# Side-chain substitutions in a minibinder against Methanococcoides shikimate kinase

The binder covers a surface of Methanococcoides shikimate kinase formed by a short helix, its flanking loops, part of another helix and nearby strand residues. Exposed hydrophobic side chains lie here among arginines and lysines. The binder is a helical protein of 65 residues that meets this surface with its first two helices. All structures and binding effects described here are computed rather than measured, and may be mistaken.

Target sequence: MNITLIGMSGAGKSTIGKQLAKKLGYKFIDIDDLIRAKIGTGLQTFIDTYGDDEFIGLEEQIVIGLHSMDDHIIATGGSIVYSETAIRHLKDISTIVYLDVPFIRIAQRISPSQRGLVGFKDKGLRDLYNDRKKLYEHYMDIRIKIKKGETKRDIVERIIALCPDDVSTSRSV

Starting binder sequence: MKTVLEQAFEVLEELEEKYLEGELDDEEEEAFFEGIDAYLAYKENPKGEEELKKALKKLKRLKKR

The two are predicted to dock like this:
């Protein structure tokens, strides 16, 4: 089984994903790292140069190239839900887990100078968060509503408990 | 030793939990969104500190009720 993490930038997808992979003995893939390796520059620089649509298209091409995988945790960029083709491919190969983080935590974590967010220049962070939340909810299989004071370990355990039984069986080895 | 930004985060985090559960009255909800906007404005431009302090004072008053 594969597990895909979706959610806003700053939701902890990579950090949670790495701990989840370690706990399950799964491999970890971060789509943003694959994008960076392919383009050789920062994500914000690419978006500023080529625009949102080019970035979404590149992200889509990388995602649809993922096939014949098992026992992987896939961390995605916050904009993955803007490509219906990409997100439907991820639904076909994995269980989609939405890390539902409150807005104020996203706002705390995102620096003004380090915003590689598709659509950010057009609508500001609050409107972007609200628009994307609808899309995450539409495509998710499982919601993990992140609570105040919850540790990364607590979150990982909740993901494992809510996923299909074969995830639990893999952990027991 | 908490900064204004740290204090605002803590108050807004608690109020957001209540907002998502539908537990804020109209005055609290208005103050919550004003506080969110002041928080974001201050992160963009430190000259916005006085607006954040005003919003935080209002939020702390409403929290004590």
């Amino acid at each position: 089984m594969n597990i895909t993490l979706i959610g806003m930038s700053g939701a902890g997808k990579s950090t949670i994903g790495k701990q989840l992979a370690k706990k399950l003995g799964y491999k970890f893939i971060d789509i943003d790292d694959l994008i960076r390796a392919k383009i050789g520059t920062g994500l914000q620089t690419f978006i500023d140069t080529y625009g949102d649509d080019e970035f979404i298209g590149l992200e889509e091409q990388i995602v649809i190239g993922l096939h014949s995988m098992d026992d992987h945790i896939i961390a995605t960029g916050g904009s993955i839900v803007y490509s219906e083709t990409a997100i439907r491919h991820l639904k076909d190969i994995s269980t989609i887990v939405y890390l539902d983080v409150p807005f104020i935590r996203i706002a705390q974590r995102i620096s003004p100078s380090q915003r590689g967010l598709v659509g950010f220049k057009d609508k500001g962070l609050r409107d972007l968060y609200n628009d994307r939340k609808k899309l995450y909810e539409h495509y998710m299989d499982i919601r993990i509503k992140i609570k105040k004071g919850e540790t990364k370990r607590d979150i990982v355990e909740r993901i494992i408990a809510l996923c299909p039984d074969d995830v639990s069986t893999s952990r027991s080895v | 030793m908490k900064t204004v930004l740290e204090q605002a985060f803590e108050v807004l985090e608690e109020l957001e939990e209540k907002y998502l559960e539908g537990e804020l009255d109209d005055e609290e909800e208005e103050a919550f969104f004003e506080g969110i906007d002041a928080y974001l404005a201050y992160k963009e431009n430190p000259k916005g500190e006085e607006e954040l302090k005003k919003a935080l004072k209002k939020l702390k008053r409403l929290k004590k009720r």

Residues numbered 100 or above belong to the target, and those up to 65 to the binder. Initially, F9, L12 and E13 on the binder's first helix lie against target I104, while E16 hydrogen-bonds to the backbone of F103 and I104. On the second helix, I36 and L40 contact F103, Y39 rests on I104, A107 and Q108, and K43 hydrogen-bonds to target backbone. Salt bridges join E13 to R105, E21 to K145, D37 to R126 and E44 to R115. Each design is compared with its parent, the best design up to that point.

1. With E16A, F33L and A38L, predicted affinity falls sharply. No reliable pose emerges, so only the parent's contacts can guide interpretation. Alanine cannot make the hydrogen bonds of E16 to the target backbone, and leucine offers target R126 less surface than F33. Either loss may matter in this setting, whereas A38 has no steady target contact.

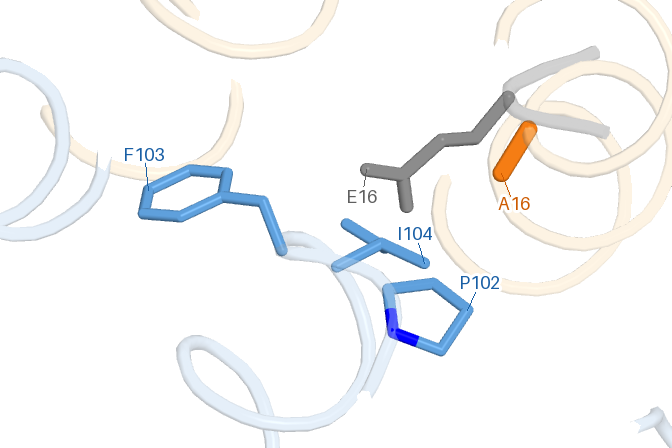
E16A beside target P102, F103 and I104, with the old side chain in gray, the new one in orange and target residues in blue. Only one of the repeated predictions is pictured each time, with dashes for its possible hydrogen bonds; the description keeps to bonds found in a majority of the models.

2. Provided E13D, E34K and K43R are present, the binder's hold is predicted to tighten. R43 keeps backbone hydrogen bonds to target A107 and I110, trades the one to Q108 for packing, and reaches P112. Its broad guanidinium group plausibly suits the carbonyls at this helix end. D13 retains the R105 salt bridge but leaves K148, and K34 makes no steady contact. Credit cannot be divided, and all three substitutions are carried forward.

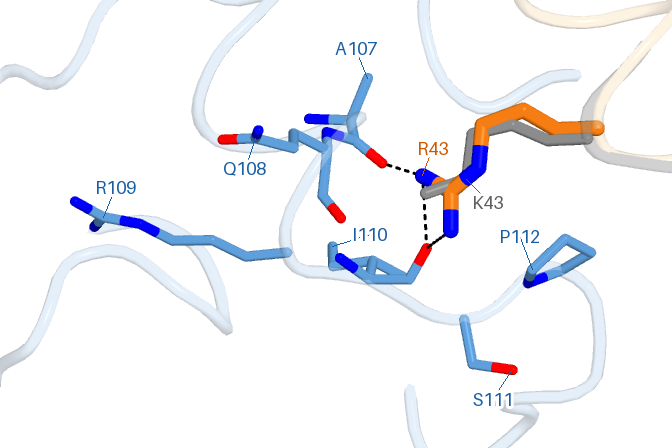
K43R with target residues A107 to P112.

3. The F9I, E14K, E16L and I36M form is predicted to grip far less tightly, and cannot be placed with confidence. Leucine lacks the hydrogen-bonding carboxylate of E16, and isoleucine replaces the F9 ring that covers target I104, R105 and Q108. K14 may also bring positive charge near K148. The parent stays.

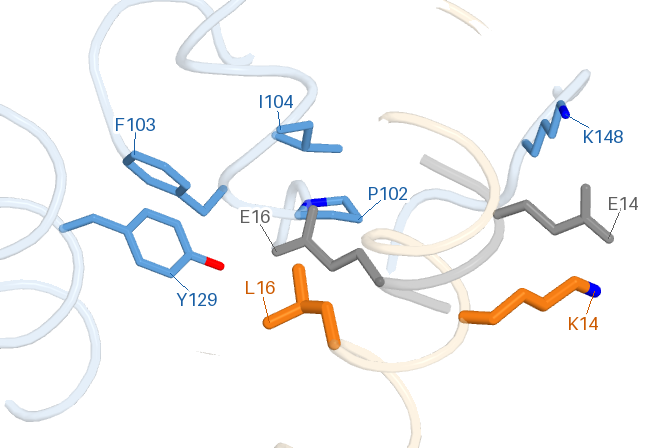
E16L and E14K with target P102, F103, I104, Y129 and K148.

4. For I36E, L40V and E50K, computed affinity is much lower. E36 keeps contact with target F103 and forms a salt bridge with R126, but gives up I104. E16 also loses its packing and hydrogen bond to I104, so weaker coverage of that residue may contribute. V40 still meets F103, and K50, on the third helix, has no steady target contact.

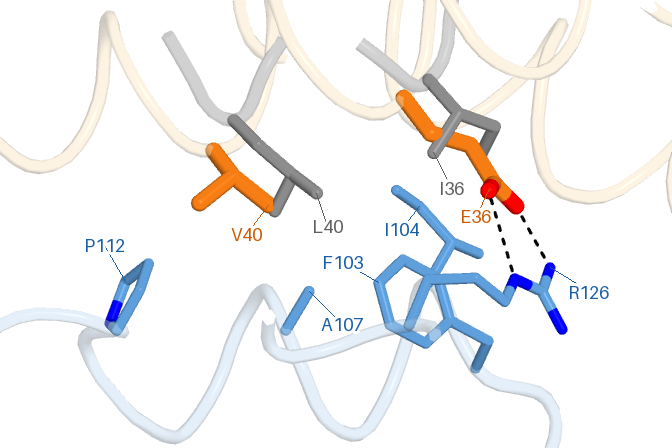
I36E and L40V with target F103, I104, A107, P112 and R126.

5. When F9L, L12M, E16T and E44A are present, the predicted hold loosens greatly, and no dependable pose is found. Positions 9, 12 and 16 all contact target I104 in the parent, so that patch is remodelled from several sides. Threonine is probably too short to reproduce the hydrogen bonds of E16, while E44 only grazes P112.

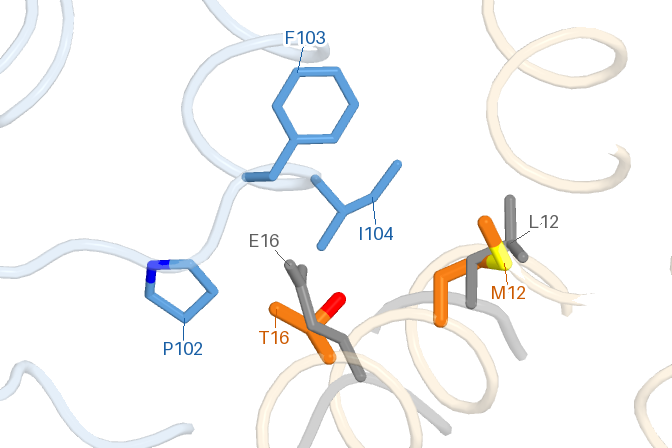
E16T and L12M with target P102, F103 and I104.

6. The L20Q, I36E and R65K form is expected to grip about as tightly as the parent, which is retained. The pose shifts: Q20 leaves target P102 to hydrogen-bond with N130 and lie against K133, while E36 exchanges I104 for a salt bridge with R126. E16 also turns to R126, abandoning its backbone hydrogen bonds, and E17 pairs with K145. Gains and losses appear to cancel, with terminal K65 making no steady contact.

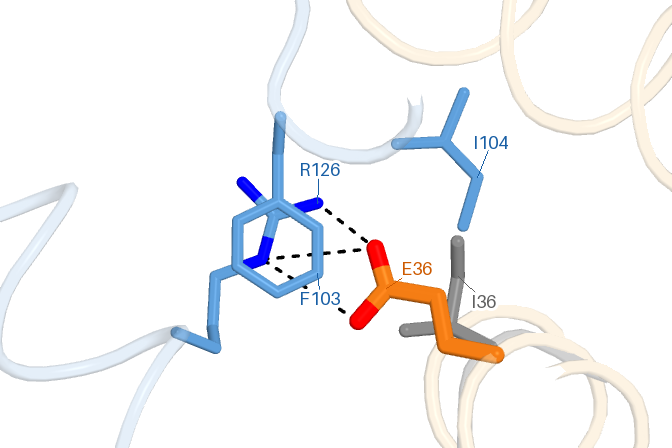
I36E with target F103, I104 and R126.

7. With E16I, D37F and R43Y, predicted affinity drops steeply, and the binder's placement is uncertain. Each substitution removes a charged group with a partner in the parent: E16 and R43 bond to target backbone, and D37 pairs with R126. The more hydrophobic replacements probably cannot satisfy those partners.

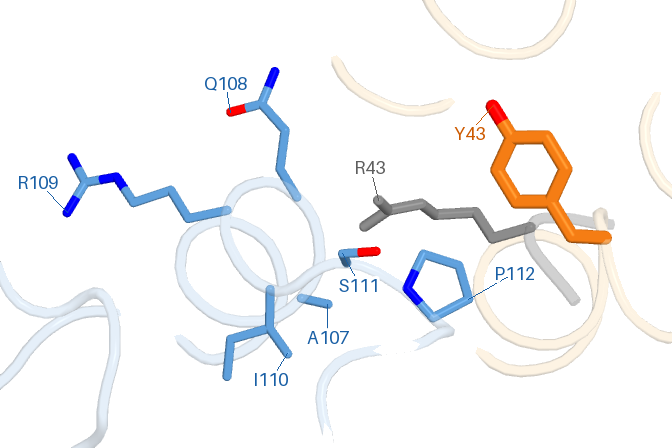
R43Y, laid onto the parent's pose, with target residues A107 to P112.

8. Given F9M, L12F and I36L, the modelled hold weakens greatly, with no trustworthy pose. All three positions contact target I104 in the parent, and all remain hydrophobic. This suggests that shape matters as well as polarity here, although the responsible substitution cannot be identified.

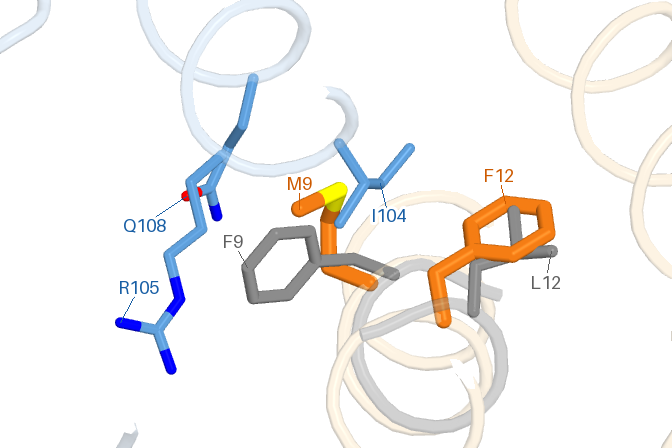
F9M and L12F, laid onto the parent's pose, with target I104, R105 and Q108.

9. The L20Q, F33L and I36E form is predicted to grip more tightly, and becomes the parent. As in design 6, Q20 engages target N130 and K133, E36 and E16 pair with R126, and E17 pairs with K145, while E16 gives up its backbone hydrogen bonds. That design has R65K in place of F33L, but L33 only brushes R126, as F33 does, so the contacts do not explain the different outcomes.

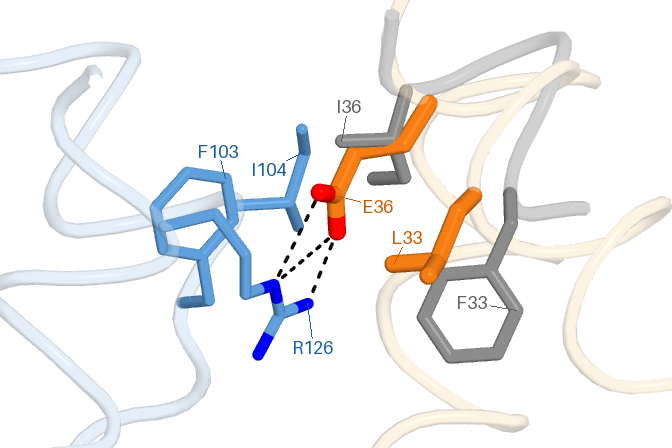
I36E and F33L with target F103, I104 and R126.

10. For M1G, E16A, L40V and K58R, computed affinity rises, and all four are carried forward. The pose shifts as A16 keeps only target P102, relinquishing F103 and R126. E36 now lies against I104 and R126, D37 forms a salt bridge with R126, and V40 retains F103; G1 and R58 make no steady contact. E16A and L40V each appear earlier in much weaker predicted binders, so context seems to matter. Unlike in design 1, E16 has no backbone hydrogen bonds left to lose, and removing it may free R126 for the second helix.

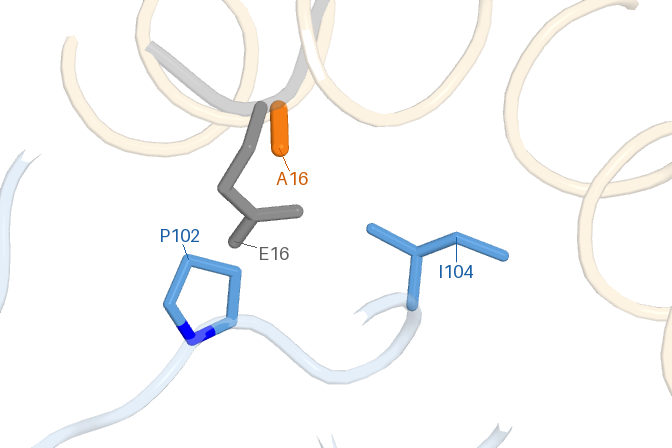
E16A with target P102 and I104, the old binder laid onto the new pose.

11. If F9A, D13I, Q20F and D37A are present, the hold is predicted to slacken markedly, and no pose is well supported. Alanine removes the F9 ring, and the salt bridges from D13 to target R105 and from D37 to R126 become impossible. F20 replaces a residue that only skims D100, P102 and K145, and evidently does not compensate.

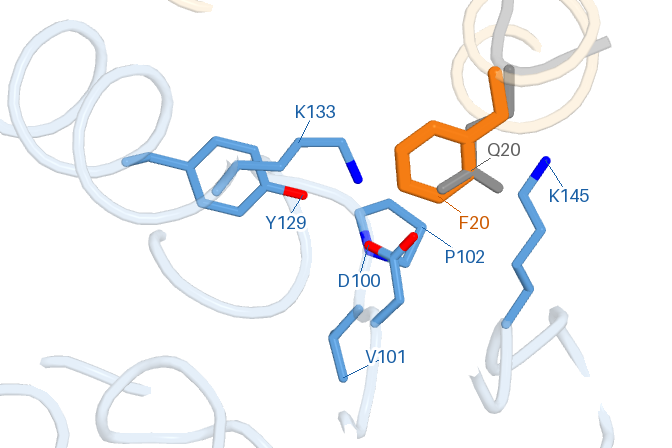
Q20F with target D100, V101, P102, Y129, K133 and K145.

12. The A16E, L33E, E44A and E51R form is expected to grip far less tightly. Restored E16 pairs with target R126, while D37 loses that salt bridge and E36 loses its packing against I104 and R126. This reverses part of design 10 and suggests competition for the arginine, although A16E is not isolated. E33 adds another acid with no steady target contact, A44 still grazes P112, and R51 makes no lasting contact.

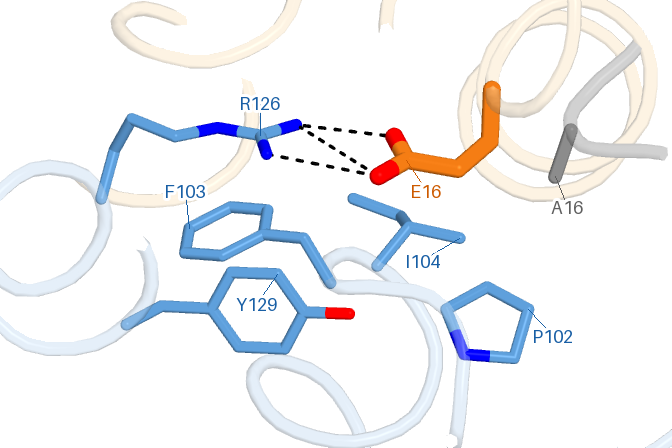
A16E with target P102, F103, I104, R126 and Y129.

13. With E36V, V40I and R43N, predicted affinity declines sharply, and the complex is not reliably modelled. Valine cannot pair with target R126, and asparagine is probably too short to span the backbone of A107, Q108 and I110 as R43 does. V40I adds only slight bulk beside F103.

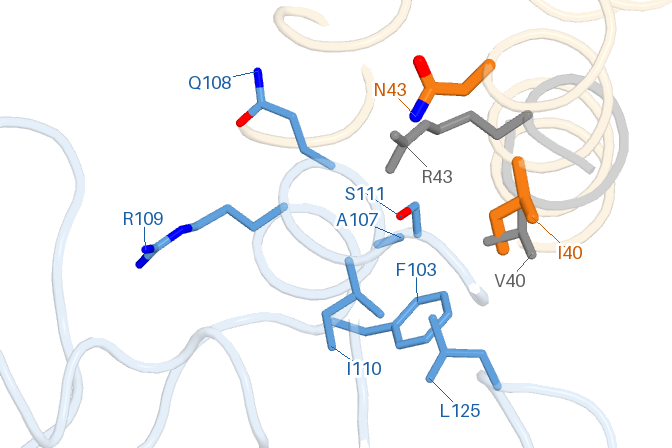
R43N and V40I with target F103, A107 to S111 and L125.

14. Provided D13E, Q20D, E36V and R43N are present, the computed hold loosens considerably. V36 keeps target F103 but loses I104 and R126, and N43 bonds only to the backbone of A107, supporting the reading of design 13. E13 preserves the R105 salt bridge and reaches K148, and D20 meets K145, but these peripheral gains seem insufficient.

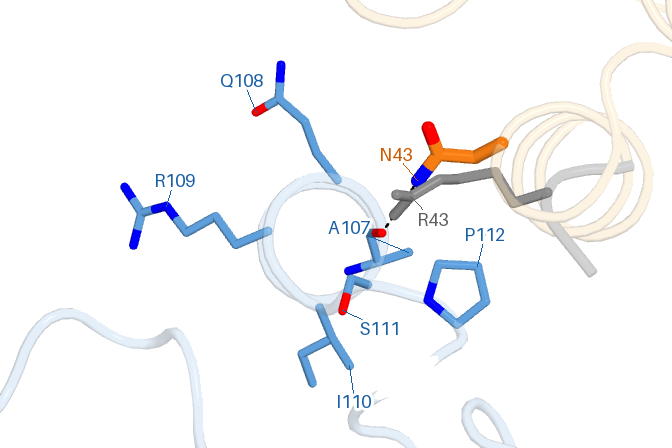
R43N with target residues A107 to P112.

15. The E10M, A16V and E21D form is predicted to grip about as tightly, and is not carried forward. V16 adds target I104 to its contact with P102, D21 preserves the K145 salt bridge, and M10 loses a marginal contact with K148. E17 also gains contacts with R105, K147 and K148. Valine and aspartate thus appear tolerated, but the added contacts bring no clear benefit.

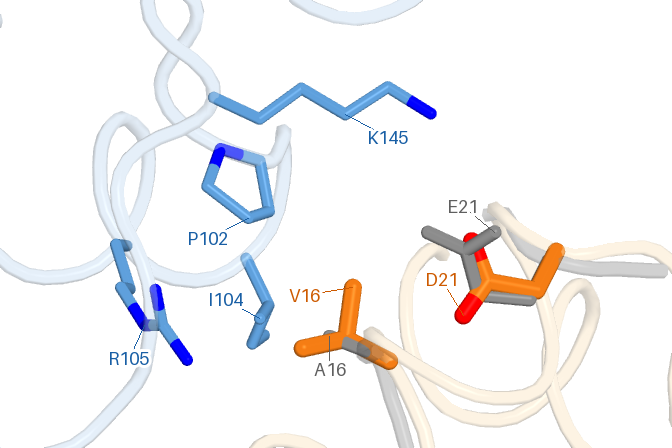
A16V and E21D with target P102, I104, R105 and K145.

16. For L33Y, E36I and D37E, modelled affinity is far lower, and no convincing pose results. All three positions adjoin target R126. Returning to I36 removes a salt bridge that may matter more now that E16 is gone, while the longer E37 and bulkier Y33 may fit poorly around the arginine.

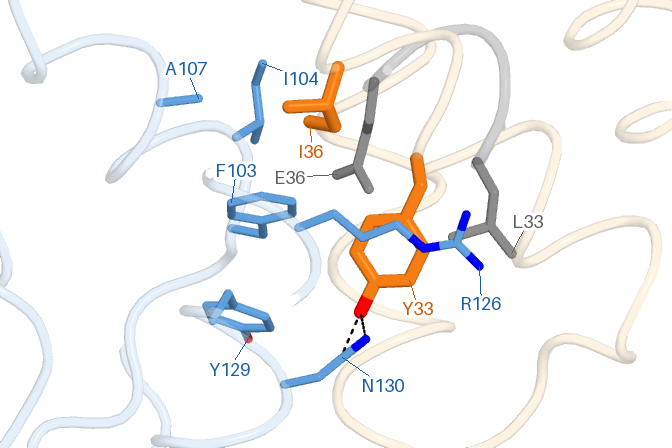
E36I and L33Y with target F103, I104, A107, R126, Y129 and N130.

17. When L12Q, E36A, D37N and E44L are present, the hold is expected to weaken greatly. A36 contacts only target F103, and N37 scarcely reaches R126, leaving the arginine without its acidic partners, a likely cost. Q12 still meets I104, though with a polar group. L44 gains contact with I110 and a backbone hydrogen bond to R115, while R43 loses its bond to A107.

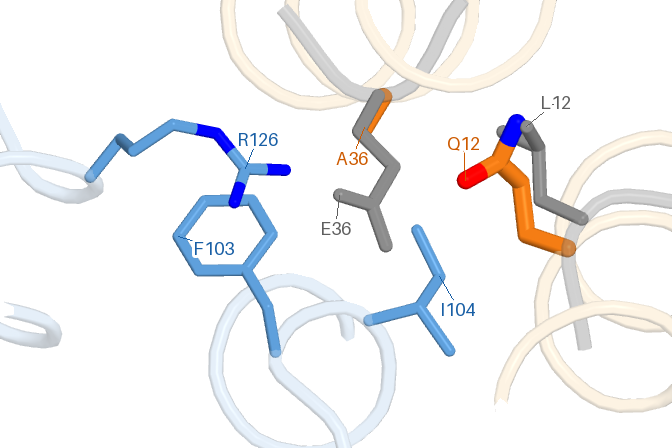
E36A and L12Q with target F103, I104 and R126.

18. The A16T, E36W and Y39N form is predicted to grip much less tightly, and its position is unresolved. Tryptophan puts a large uncharged ring where E36 pairs with target R126, and asparagine removes the ring that covers I104, A107 and Q108. Threonine resembles in size the valine of design 15, so it seems the least likely cause.

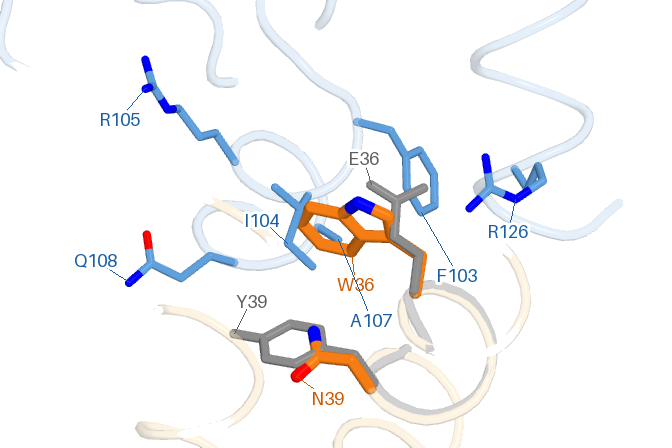
E36W and Y39N, laid onto the parent's pose, with target F103, I104, R105, A107, Q108 and R126.

19. With Q20L, D37L and Y39R, computed affinity falls far below the parent's, again without a credible pose. L37 cannot pair with target R126, and R39 replaces aromatic packing with positive charge on an already basic surface. Leucine at position 20 occurs in earlier parents, which makes it a less obvious suspect.

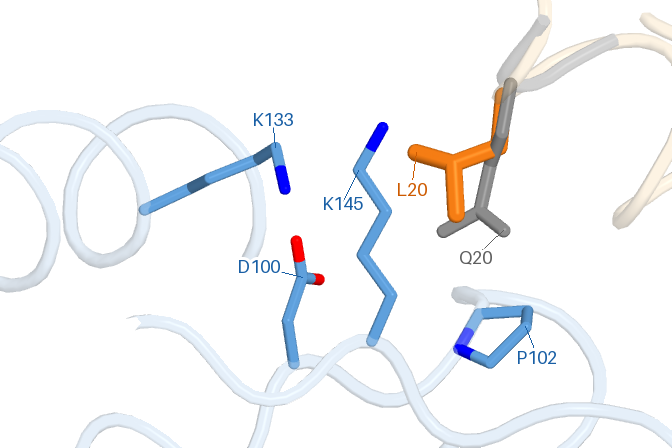
Q20L, laid onto the parent's pose, with target D100, P102, K133 and K145.

Design 10 is the best overall, with a confidently modelled interface and much stronger predicted binding than the start. It combines M1G, E13D, E16A, L20Q, F33L, E34K, I36E, L40V, K43R and K58R.

Final binder sequence: GKTVLEQAFEVLDELAEKYQEGELDDEEEEAFLKGEDAYVAYRENPKGEEELKKALKRLKRLKKR

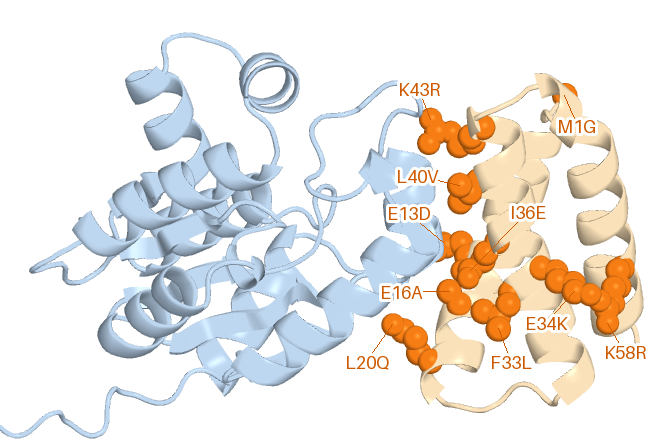
The final complex, with the target in pale blue, the binder in pale orange and side chains that differ from the start as orange spheres.

The predictions favor a binder that covers the hydrophobic patch at target F103 and I104 and supplies acids to the surrounding basic residues. Aromatic F9 and Y39, with L12, enclose I104, and an aliphatic residue at position 40 meets F103. E36 both lies against this patch and shares R126 with D37. With that pair in place, position 16 suits a small uncharged side chain, alanine or valine, against P102. A long hydrogen-bond donor at position 43, best arginine among those tried, reaches the backbone of A107, Q108 and I110. Acids at positions 13, 17 and 21 complement R105, K147 and K145.

Because substitutions always come in groups, these preferences remain inferences. The predictions argue against replacing the aromatic residues, shortening R43, neutralizing E36 or D37, or adding an acid at position 16 that may compete with them for target R126.